A nanobody against a DUF2784 domain-containing protein, followed edit by edit

Trp54 is the residue to look at first on this target, a DUF2784 domain-containing protein. It is a broad, nonpolar side chain on a helix, with Leu111 also in the site and charged residues around them: Asp70, Glu77, Lys78, Lys104 and Asp107. A binder here has to cover greasy surface and satisfy charges at once. The structures and the outcomes below all come from computation, not measurement, so real binding could turn out differently.

Target sequence: MTICMMPVNAQLILADWFFVVFHSSLILFNLFGWIWKKTRKAHLITISLTLLSWGFLGIWYGWGYCPLTDWHWQVLEKLGKTDLPNSYISYLLDRVLGWQPGEKWVDAGTLVLTLWAFGMSVWMNWKKTPK

The binder is a nanobody, numbered sequentially along the chain shown.

Starting nanobody: QVQLVESGGGVVQAGGSLRLSCAASGSTFGIRGMAWYRQAPGNVRRLVAAIYFTTGVINYEDSVRGRFTISRDNAENTVSLQMNSLKPEDTAIYYCNVPLAGRFFDDDDDSWGQGTQVTVSS

A model of the two together, with the target as the first chain:
Amino acid sequence: MTICMMPVNAQLILADWFFVVFHSSLILFNLFGWIWKKTRKAHLITISLTLLSWGFLGIWYGWGYCPLTDWHWQVLEKLGKTDLPNSYISYLLDRVLGWQPGEKWVDAGTLVLTLWAFGMSVWMNWKKTPK
Amino acid sequence: QVQLVESGGGVVQAGGSLRLSCAASGSTFGIRGMAWYRQAPGNVRRLVAAIYFTTGVINYEDSVRGRFTISRDNAENTVSLQMNSLKPEDTAIYYCNVPLAGRFFDDDDDSWGQGTQVTVSS
């Protein structure tokens, strides 16, 4: 039905769901992708790009910048959404689970888990090669 | 941090007009937009109008659409709210806000001004 009737609002709604699905999948992959041999190299690349975005792009766009979050926020702005939280993780927890933990706890957890996943990725990629 | 200073509030007769101004200073790099909220006594803050700089999107609360106009002064990170045809129900403290940018490690709270009182008398 929506394909045959694609007004501007419908295109924005489809883009919104694309970002929810894609960005959530990337977050889950960043968290767990170091576990499997087939994906460990790809995981190192994606987690490194995430950290690089937060740090290097942060010089120009503010610390903790993520292009995917920025682009999704632009879509939500066009849909008239306000009151967007400071992190995409907070957004997903609220949107999908209805859970609104404190922003400090979400930020701390995100940082700790991301750094832990990065360390595991480096270790598991290094360990695999020299044997 | 972004520092916000509101000005232009006051007392006006119903049907009158006021122009509010909000100037952003300090760490203004990467501001996505600016918004006006209002809080009547005993109520929560509610959005009045928002302007987003990258997309050019402007959102208004339904009750003010057609009466209020939000605009940006590009040179000064200043946003104005022109309030026409004011009604007694528009009486509130008006706050300026810079919405969170979705940057990891941002402050827990949005940046808010101190507020400016708008009183519309009959």

In the starting model, the binder's third CDR loop supplied Phe104, which lay against the target's Trp54, Gly64, Asp107, Thr110 and Leu111. Arg32, in the first CDR, formed salt bridges with the target's Asp70 and Glu77. Tyr52, Thr55 and Val57, in the second CDR, covered Glu77, Gln74 and Lys78. Each trial below was compared with the working design, meaning the best one so far.

Trial 1 put alanine in place of Gly102, in the third CDR. The glycine had only light contact with the target's Gly64, Thr69, Trp73, Pro85 and Asn86. Predicted binding change for this replacement: a decrease. The alanine could not be placed reliably in the model. Even one added methyl group may be too much here. The working design kept Gly102.

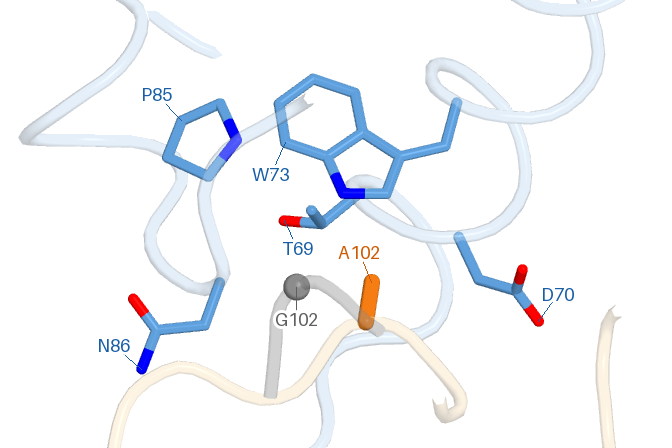
Alanine in place of Gly102 near the target's Thr69, Asp70, Trp73, Pro85 and Asn86, with the old side chain in gray, the new one in orange and target residues in blue. Throughout, dashed lines are the polar contacts of just the one model drawn; the text follows the consensus of the predictions, so the two can differ.

Trial 2 paired phenylalanine in place of Tyr52 with arginine in place of Phe104. Tyr52 had rested on the target's Glu77, and Phe104 on the Trp54 and Leu111 surface. For this pair, the model expected binding to fall. Neither new side chain had a dependable position. Arginine's charge probably suits that nonpolar surface poorly, but the pair was not separated. Both replacements were dropped.

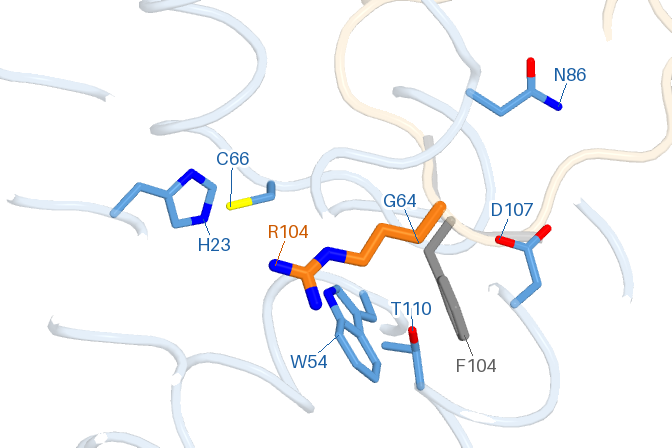
Arginine in place of Phe104, with the target's His23, Trp54, Gly64, Cys66, Asn86, Asp107 and Thr110.

Trial 3 combined tryptophan in place of Tyr52 with aspartate in place of Thr55, both in the second CDR. Tyr52 touched the target's Glu77; Thr55 touched Gln74 and Lys78. So, the double variant versus the working design: it was predicted to bind weaker. The model gave no trustworthy contacts for either residue. A new negative charge near Glu77 may have hurt, though Lys78 is close too. Tyr52 and Thr55 stayed.

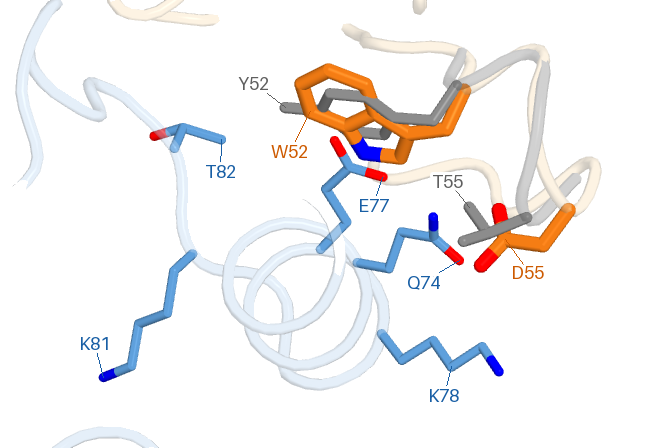
Tryptophan in place of Tyr52 and aspartate in place of Thr55, laid onto the earlier design's pose, with the target's Gln74, Glu77, Lys78, Lys81 and Thr82.

Trial 4 put isoleucine in place of Phe104 and valine in place of Phe105. Phe104 covered Trp54 and its neighbours, while Phe105 lay on the target's Leu111. With both in place, the binder was predicted to underperform the working design. Again the new contacts were not resolved with confidence. Both new residues are nonpolar, so polarity does not explain the result; shape might, but the contacts cannot settle it. Both phenylalanines were kept.

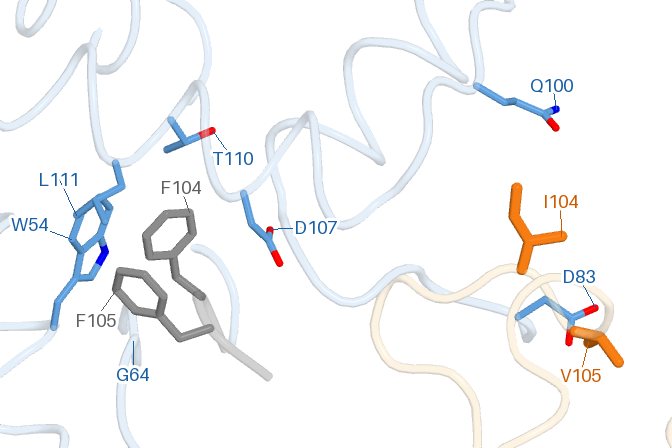
Isoleucine in place of Phe104 and valine in place of Phe105, laid onto the earlier design's pose, with the target's Trp54, Gly64, Asp83, Gln100, Asp107, Thr110 and Leu111.

Trial 5 put methionine in place of Phe104 and phenylalanine in place of the binder's Asp107. The old Phe104 covered Trp54, Gly64, Asp107, Thr110 and Leu111 on the target; the binder's Asp107 made only slight contact with Asn86. Mutant with both replacements; target binding predicted to be greatly enhanced. Met104 now touched His23, Ile27, Trp54, Cys66, Tyr88 and Ile89, and Phe107 covered the target's Asp107, Ala108 and Leu111. The backbone of Gly102 also gained a hydrogen bond with that of Cys66. Added nonpolar contact is a likely reason, but the two replacements cannot be credited separately. Both entered the working design.

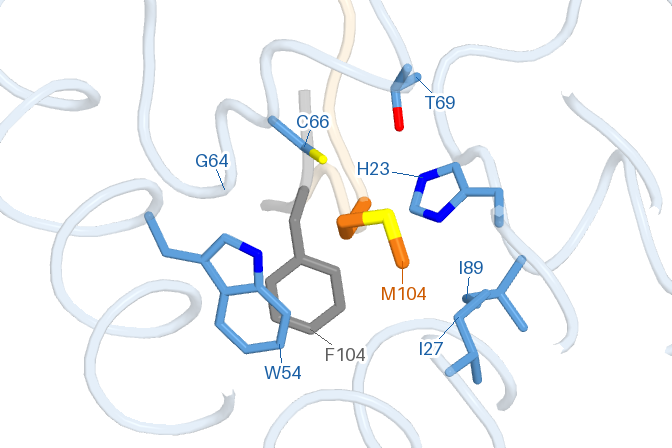
Methionine in place of Phe104, with the target's His23, Ile27, Trp54, Gly64, Cys66, Thr69 and Ile89.

Trial 6 put leucine in place of Ala101 and threonine in place of Asp106, both in the third CDR. Ala101 touched the target's Tyr61 and Tyr65. Asp106 hydrogen-bonded to Asn86, and its backbone to the target's Asp107. Predicted binding change for the pair: an increase. Leu101 kept both tyrosines and added Asp70, while Thr106 kept only the backbone bond. Leucine's larger nonpolar side chain may help against the tyrosines, though threonine's share is unknown. Both were carried forward.

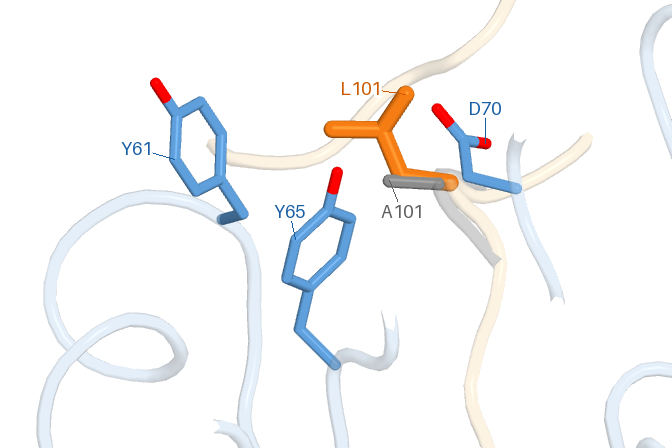
Leucine in place of Ala101, with the target's Tyr61, Tyr65 and Asp70.

Trial 7 put serine in place of Gly102 and tyrosine in place of Asp109. Through its backbone, Gly102 was hydrogen-bonded to the backbone of Cys66 and to Asp70; Asp109 formed a salt bridge with the target's Lys104. For this pair, the model expected binding to fall sharply. Neither new residue was positioned reliably. Tyrosine cannot replace aspartate's charge opposite Lys104, and serine adds bulk at the glycine, so either could be responsible. Neither was kept.

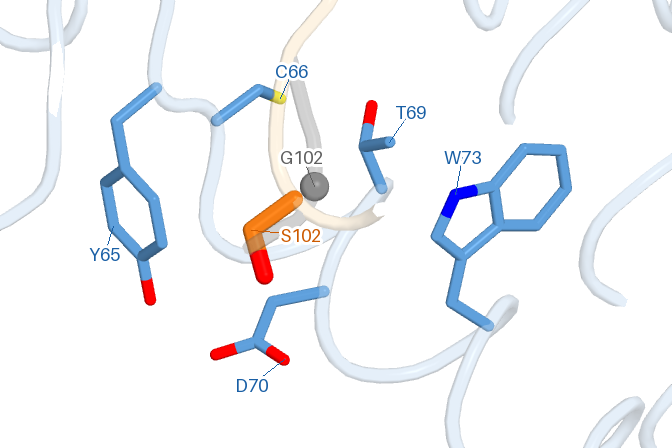
Serine in place of Gly102, with the target's Tyr65, Cys66, Thr69, Asp70 and Trp73.

Trial 8 put methionine in place of Tyr52, which rested on the target's Glu77. So, the methionine variant versus the working design: it was predicted to bind weaker. Met52 still touched Glu77 and added Thr82, but the framework residue Leu47 lost its own contact with Thr82. The gain and loss may roughly cancel, leaving the drop only partly explained. Tyr52 remained.

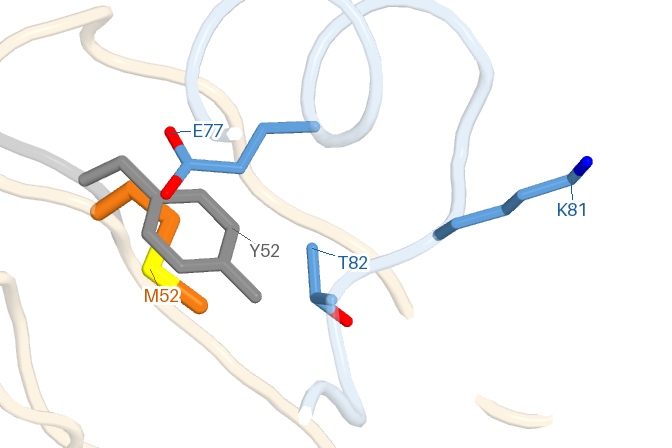
Methionine in place of Tyr52, with the target's Glu77, Lys81 and Thr82.

Trial 9 put glycine in place of Thr55, which touched the target's Gln74 and Lys78 and hydrogen-bonded to Glu77. With glycine in place, the binder was predicted to underperform the working design by a wide margin. Gly55 held no steady contact, and Arg32 shifted its contacts from Trp73 and Glu77 towards a salt bridge with Asp70. Loss of threonine's side chain, with its hydroxyl, is the likely reason. Thr55 stayed.

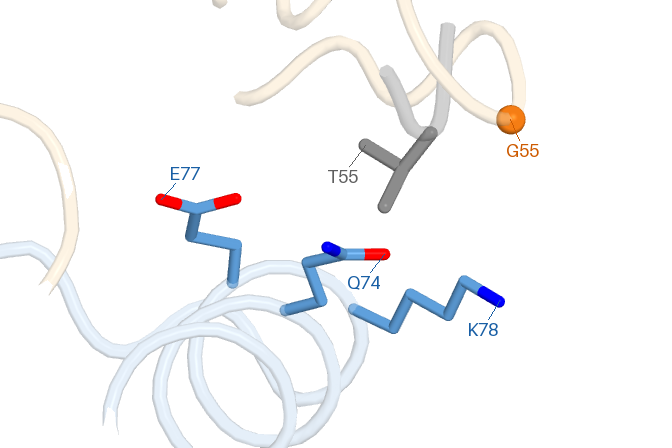
Glycine in place of Thr55, with the target's Gln74, Glu77 and Lys78.

Trial 10 put lysine in place of Phe105 and arginine in place of Thr106. Phe105 now covered the target's Trp54, Gly64, Asp107 and Leu111; the backbone of Thr106 was hydrogen-bonded to Asp107. Mutant with both replacements; target binding predicted to be severely diminished. No confident contacts emerged for either. Lysine's charge is probably a poor match for Trp54 and Leu111, though arginine may share the blame. The working design was unchanged.

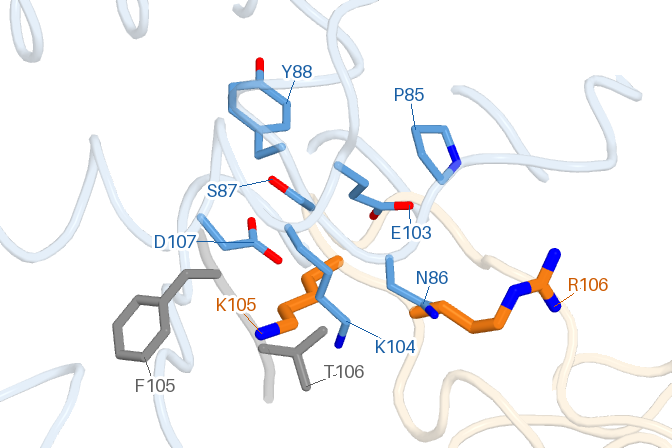
Lysine in place of Phe105 and arginine in place of Thr106, laid onto the earlier design's pose, with the target's Pro85, Asn86, Ser87, Tyr88, Glu103, Lys104 and Asp107.

Trial 11 put tyrosine in place of Arg103, which lay on the target's Gly62 and Gly64 and shared a backbone hydrogen bond with Tyr88. Predicted binding change for this replacement: a decrease. Tyr103 actually touched more of the target, from Tyr61 to Tyr65, and its side chain hydrogen-bonded to the backbone of Tyr61. Meanwhile Arg32 lost its packing on Trp73 and Glu77. The local contacts do not explain the result. Arg103 was retained.

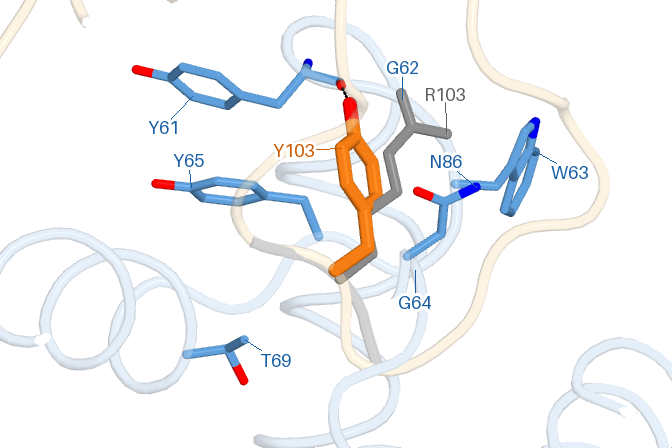
Tyrosine in place of Arg103, with the target's Tyr61, Gly62, Trp63, Gly64, Tyr65, Thr69 and Asn86.

Trial 12 put threonine in place of Gly102, whose backbone bonded to Cys66 and Asp70. For this replacement, the model expected binding to fall heavily. Thr102 touched Tyr65 and Asp70 and kept the Cys66 bond, but the backbone bond to Asp70 was gone, as was Arg32's salt bridge with Glu77. Added bulk is the likely cause. Gly102 stayed.

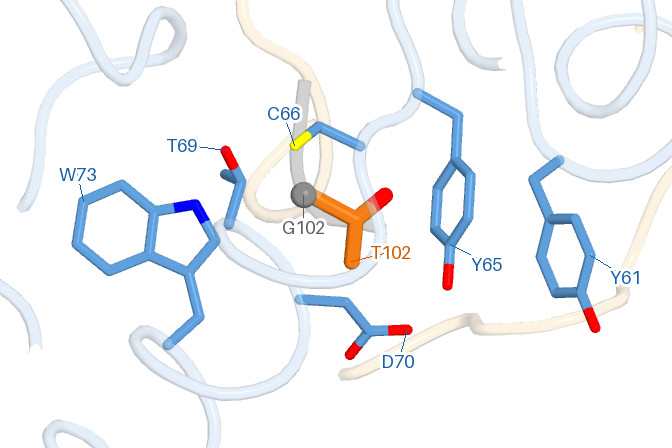
Threonine in place of Gly102, with the target's Tyr61, Tyr65, Cys66, Thr69, Asp70 and Trp73.

Trial 13 put aspartate in place of Thr55 and glycine in place of Leu101. Thr55 served Gln74, Lys78 and Glu77; Leu101 covered Tyr61, Tyr65 and Asp70. So, the double variant versus the working design: it was predicted to bind weaker. Asp55 kept Lys78 but sat near the like-charged Glu77, and Gly101 made only a faint contact with Trp73. Repulsion and lost nonpolar cover are both plausible, and not separable. Neither was adopted.

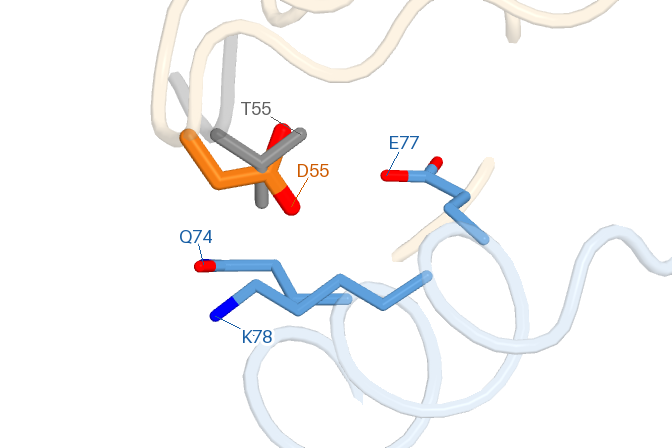
Aspartate in place of Thr55, with the target's Gln74, Glu77 and Lys78.

Trial 14 put tyrosine in place of Met104 and threonine in place of Asp109. Met104 touched Ile27, Trp54, Cys66, Tyr88 and Ile89; Asp109 paired with Lys104. With both in place, the binder was predicted to underperform the working design by a large margin. Tyr104 kept all those contacts and added His23, while Thr109 lost the salt bridge. That lost charge pairing may matter, but tyrosine's effect remains unisolated. Met104 and Asp109 stayed.

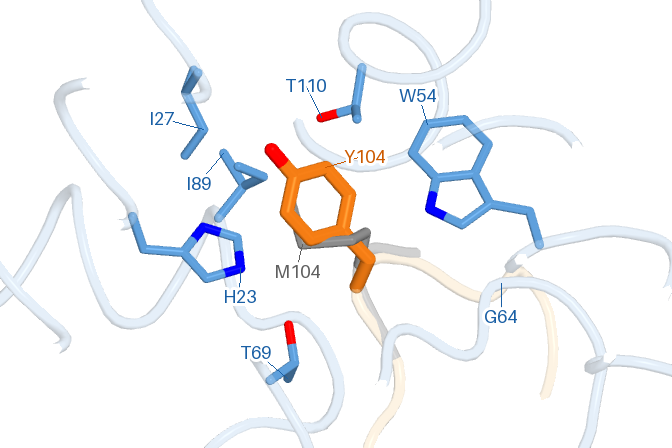
Tyrosine in place of Met104, with the target's His23, Ile27, Trp54, Gly64, Thr69, Ile89 and Thr110.

Trial 15 put aspartate in place of Val57, which covered the target's Glu77 and Lys78. Mutant with this replacement; target binding predicted to be strongly diminished. Asp57 held no steady contact, and Arg32 lost its salt bridge with Glu77 while gaining one with Asp70. A negative charge near Glu77 is a likely problem. Val57 stayed.

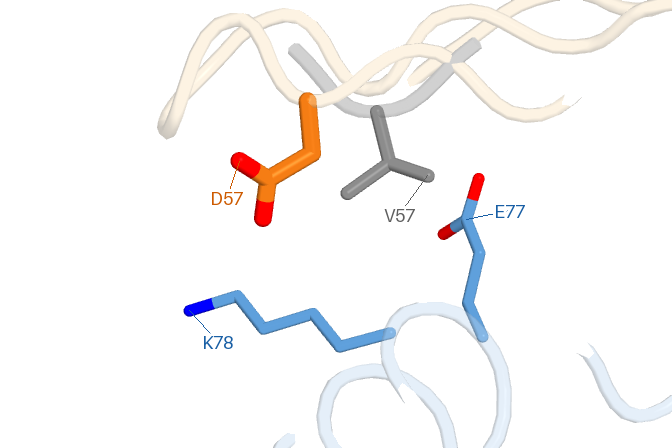
Aspartate in place of Val57, with the target's Glu77 and Lys78.

Trial 16 put leucine in place of Phe29, in the first CDR, where phenylalanine covered the target's Ile59, Trp60 and Tyr61. Predicted binding change for this replacement: an increase. Leu29 touched only Trp60, while Phe105 gained Trp63. Fewer direct contacts do not explain an improvement, so the cause stays open. Leu29 joined the working design.

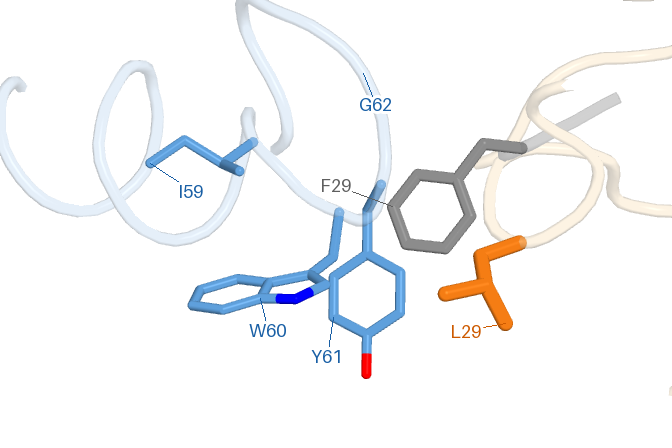
Leucine in place of Phe29, with the target's Ile59, Trp60, Tyr61 and Gly62.

Trial 17 put glutamate in place of Asn59 and asparagine in place of Asp108. Asn59 touched the target's Thr82; Asp108 formed a salt bridge with Lys104. For this pair, the model expected binding to fall. Glu59 barely reached Thr82, and Asn108 had no steady contact. Losing the charge opposite Lys104 is a plausible reason, though glutamate may contribute. Both were rejected.

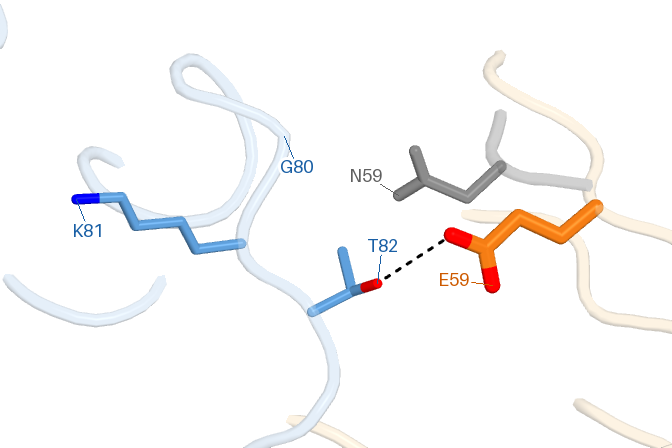
Glutamate in place of Asn59, with the target's Gly80, Lys81 and Thr82.

The overall best was therefore the working design from trial 16, carrying Leu29, Leu101, Met104, Thr106 and Phe107. It was predicted to bind far more strongly than the starting nanobody.

Final nanobody: QVQLVESGGGVVQAGGSLRLSCAASGSTLGIRGMAWYRQAPGNVRRLVAAIYFTTGVINYEDSVRGRFTISRDNAENTVSLQMNSLKPEDTAIYYCNVPLLGRMFTFDDDSWGQGTQVTVSS

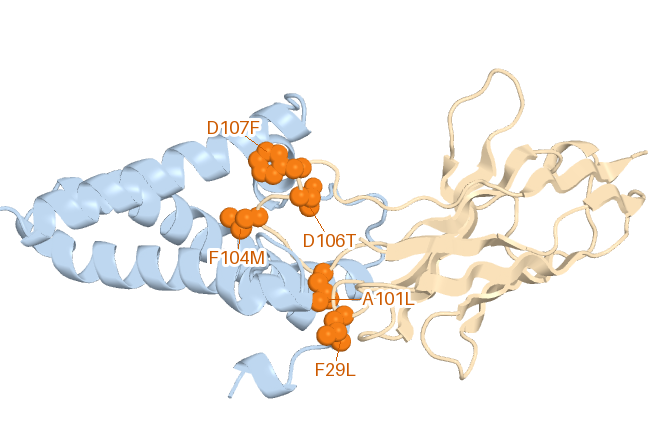
The whole final complex, with the target in pale blue, the binder in pale orange and the side chains that differ from the start as orange spheres.

What does this target want from a binder? The predictions favor a nonpolar third CDR: methionine at 104 against Trp54, Ile27 and Ile89, phenylalanine at 105 and 107 around Leu111, and leucine at 101 beside Tyr61 and Tyr65. The gains at 101, 104 and 107 came in pairs, so their individual shares are uncertain. Position 102 should stay glycine: alanine and threonine each lowered predicted binding alone, and serine did so alongside another edit. Near Glu77 and Lys78, the predictions favor tyrosine at 52, a small hydroxyl-bearing threonine at 55 and uncharged valine at 57. Avoid aspartate at 57, and probably at 55, where it was tried only in pairs. Arginine at 103 outperformed tyrosine for reasons the contacts leave unclear, and leucine at 29 is favored with the same caveat. Aspartates at 108 and 109 look worth keeping for Lys104, though neither was tested alone. Arg32, which pairs with Glu77 in the final model, was never varied.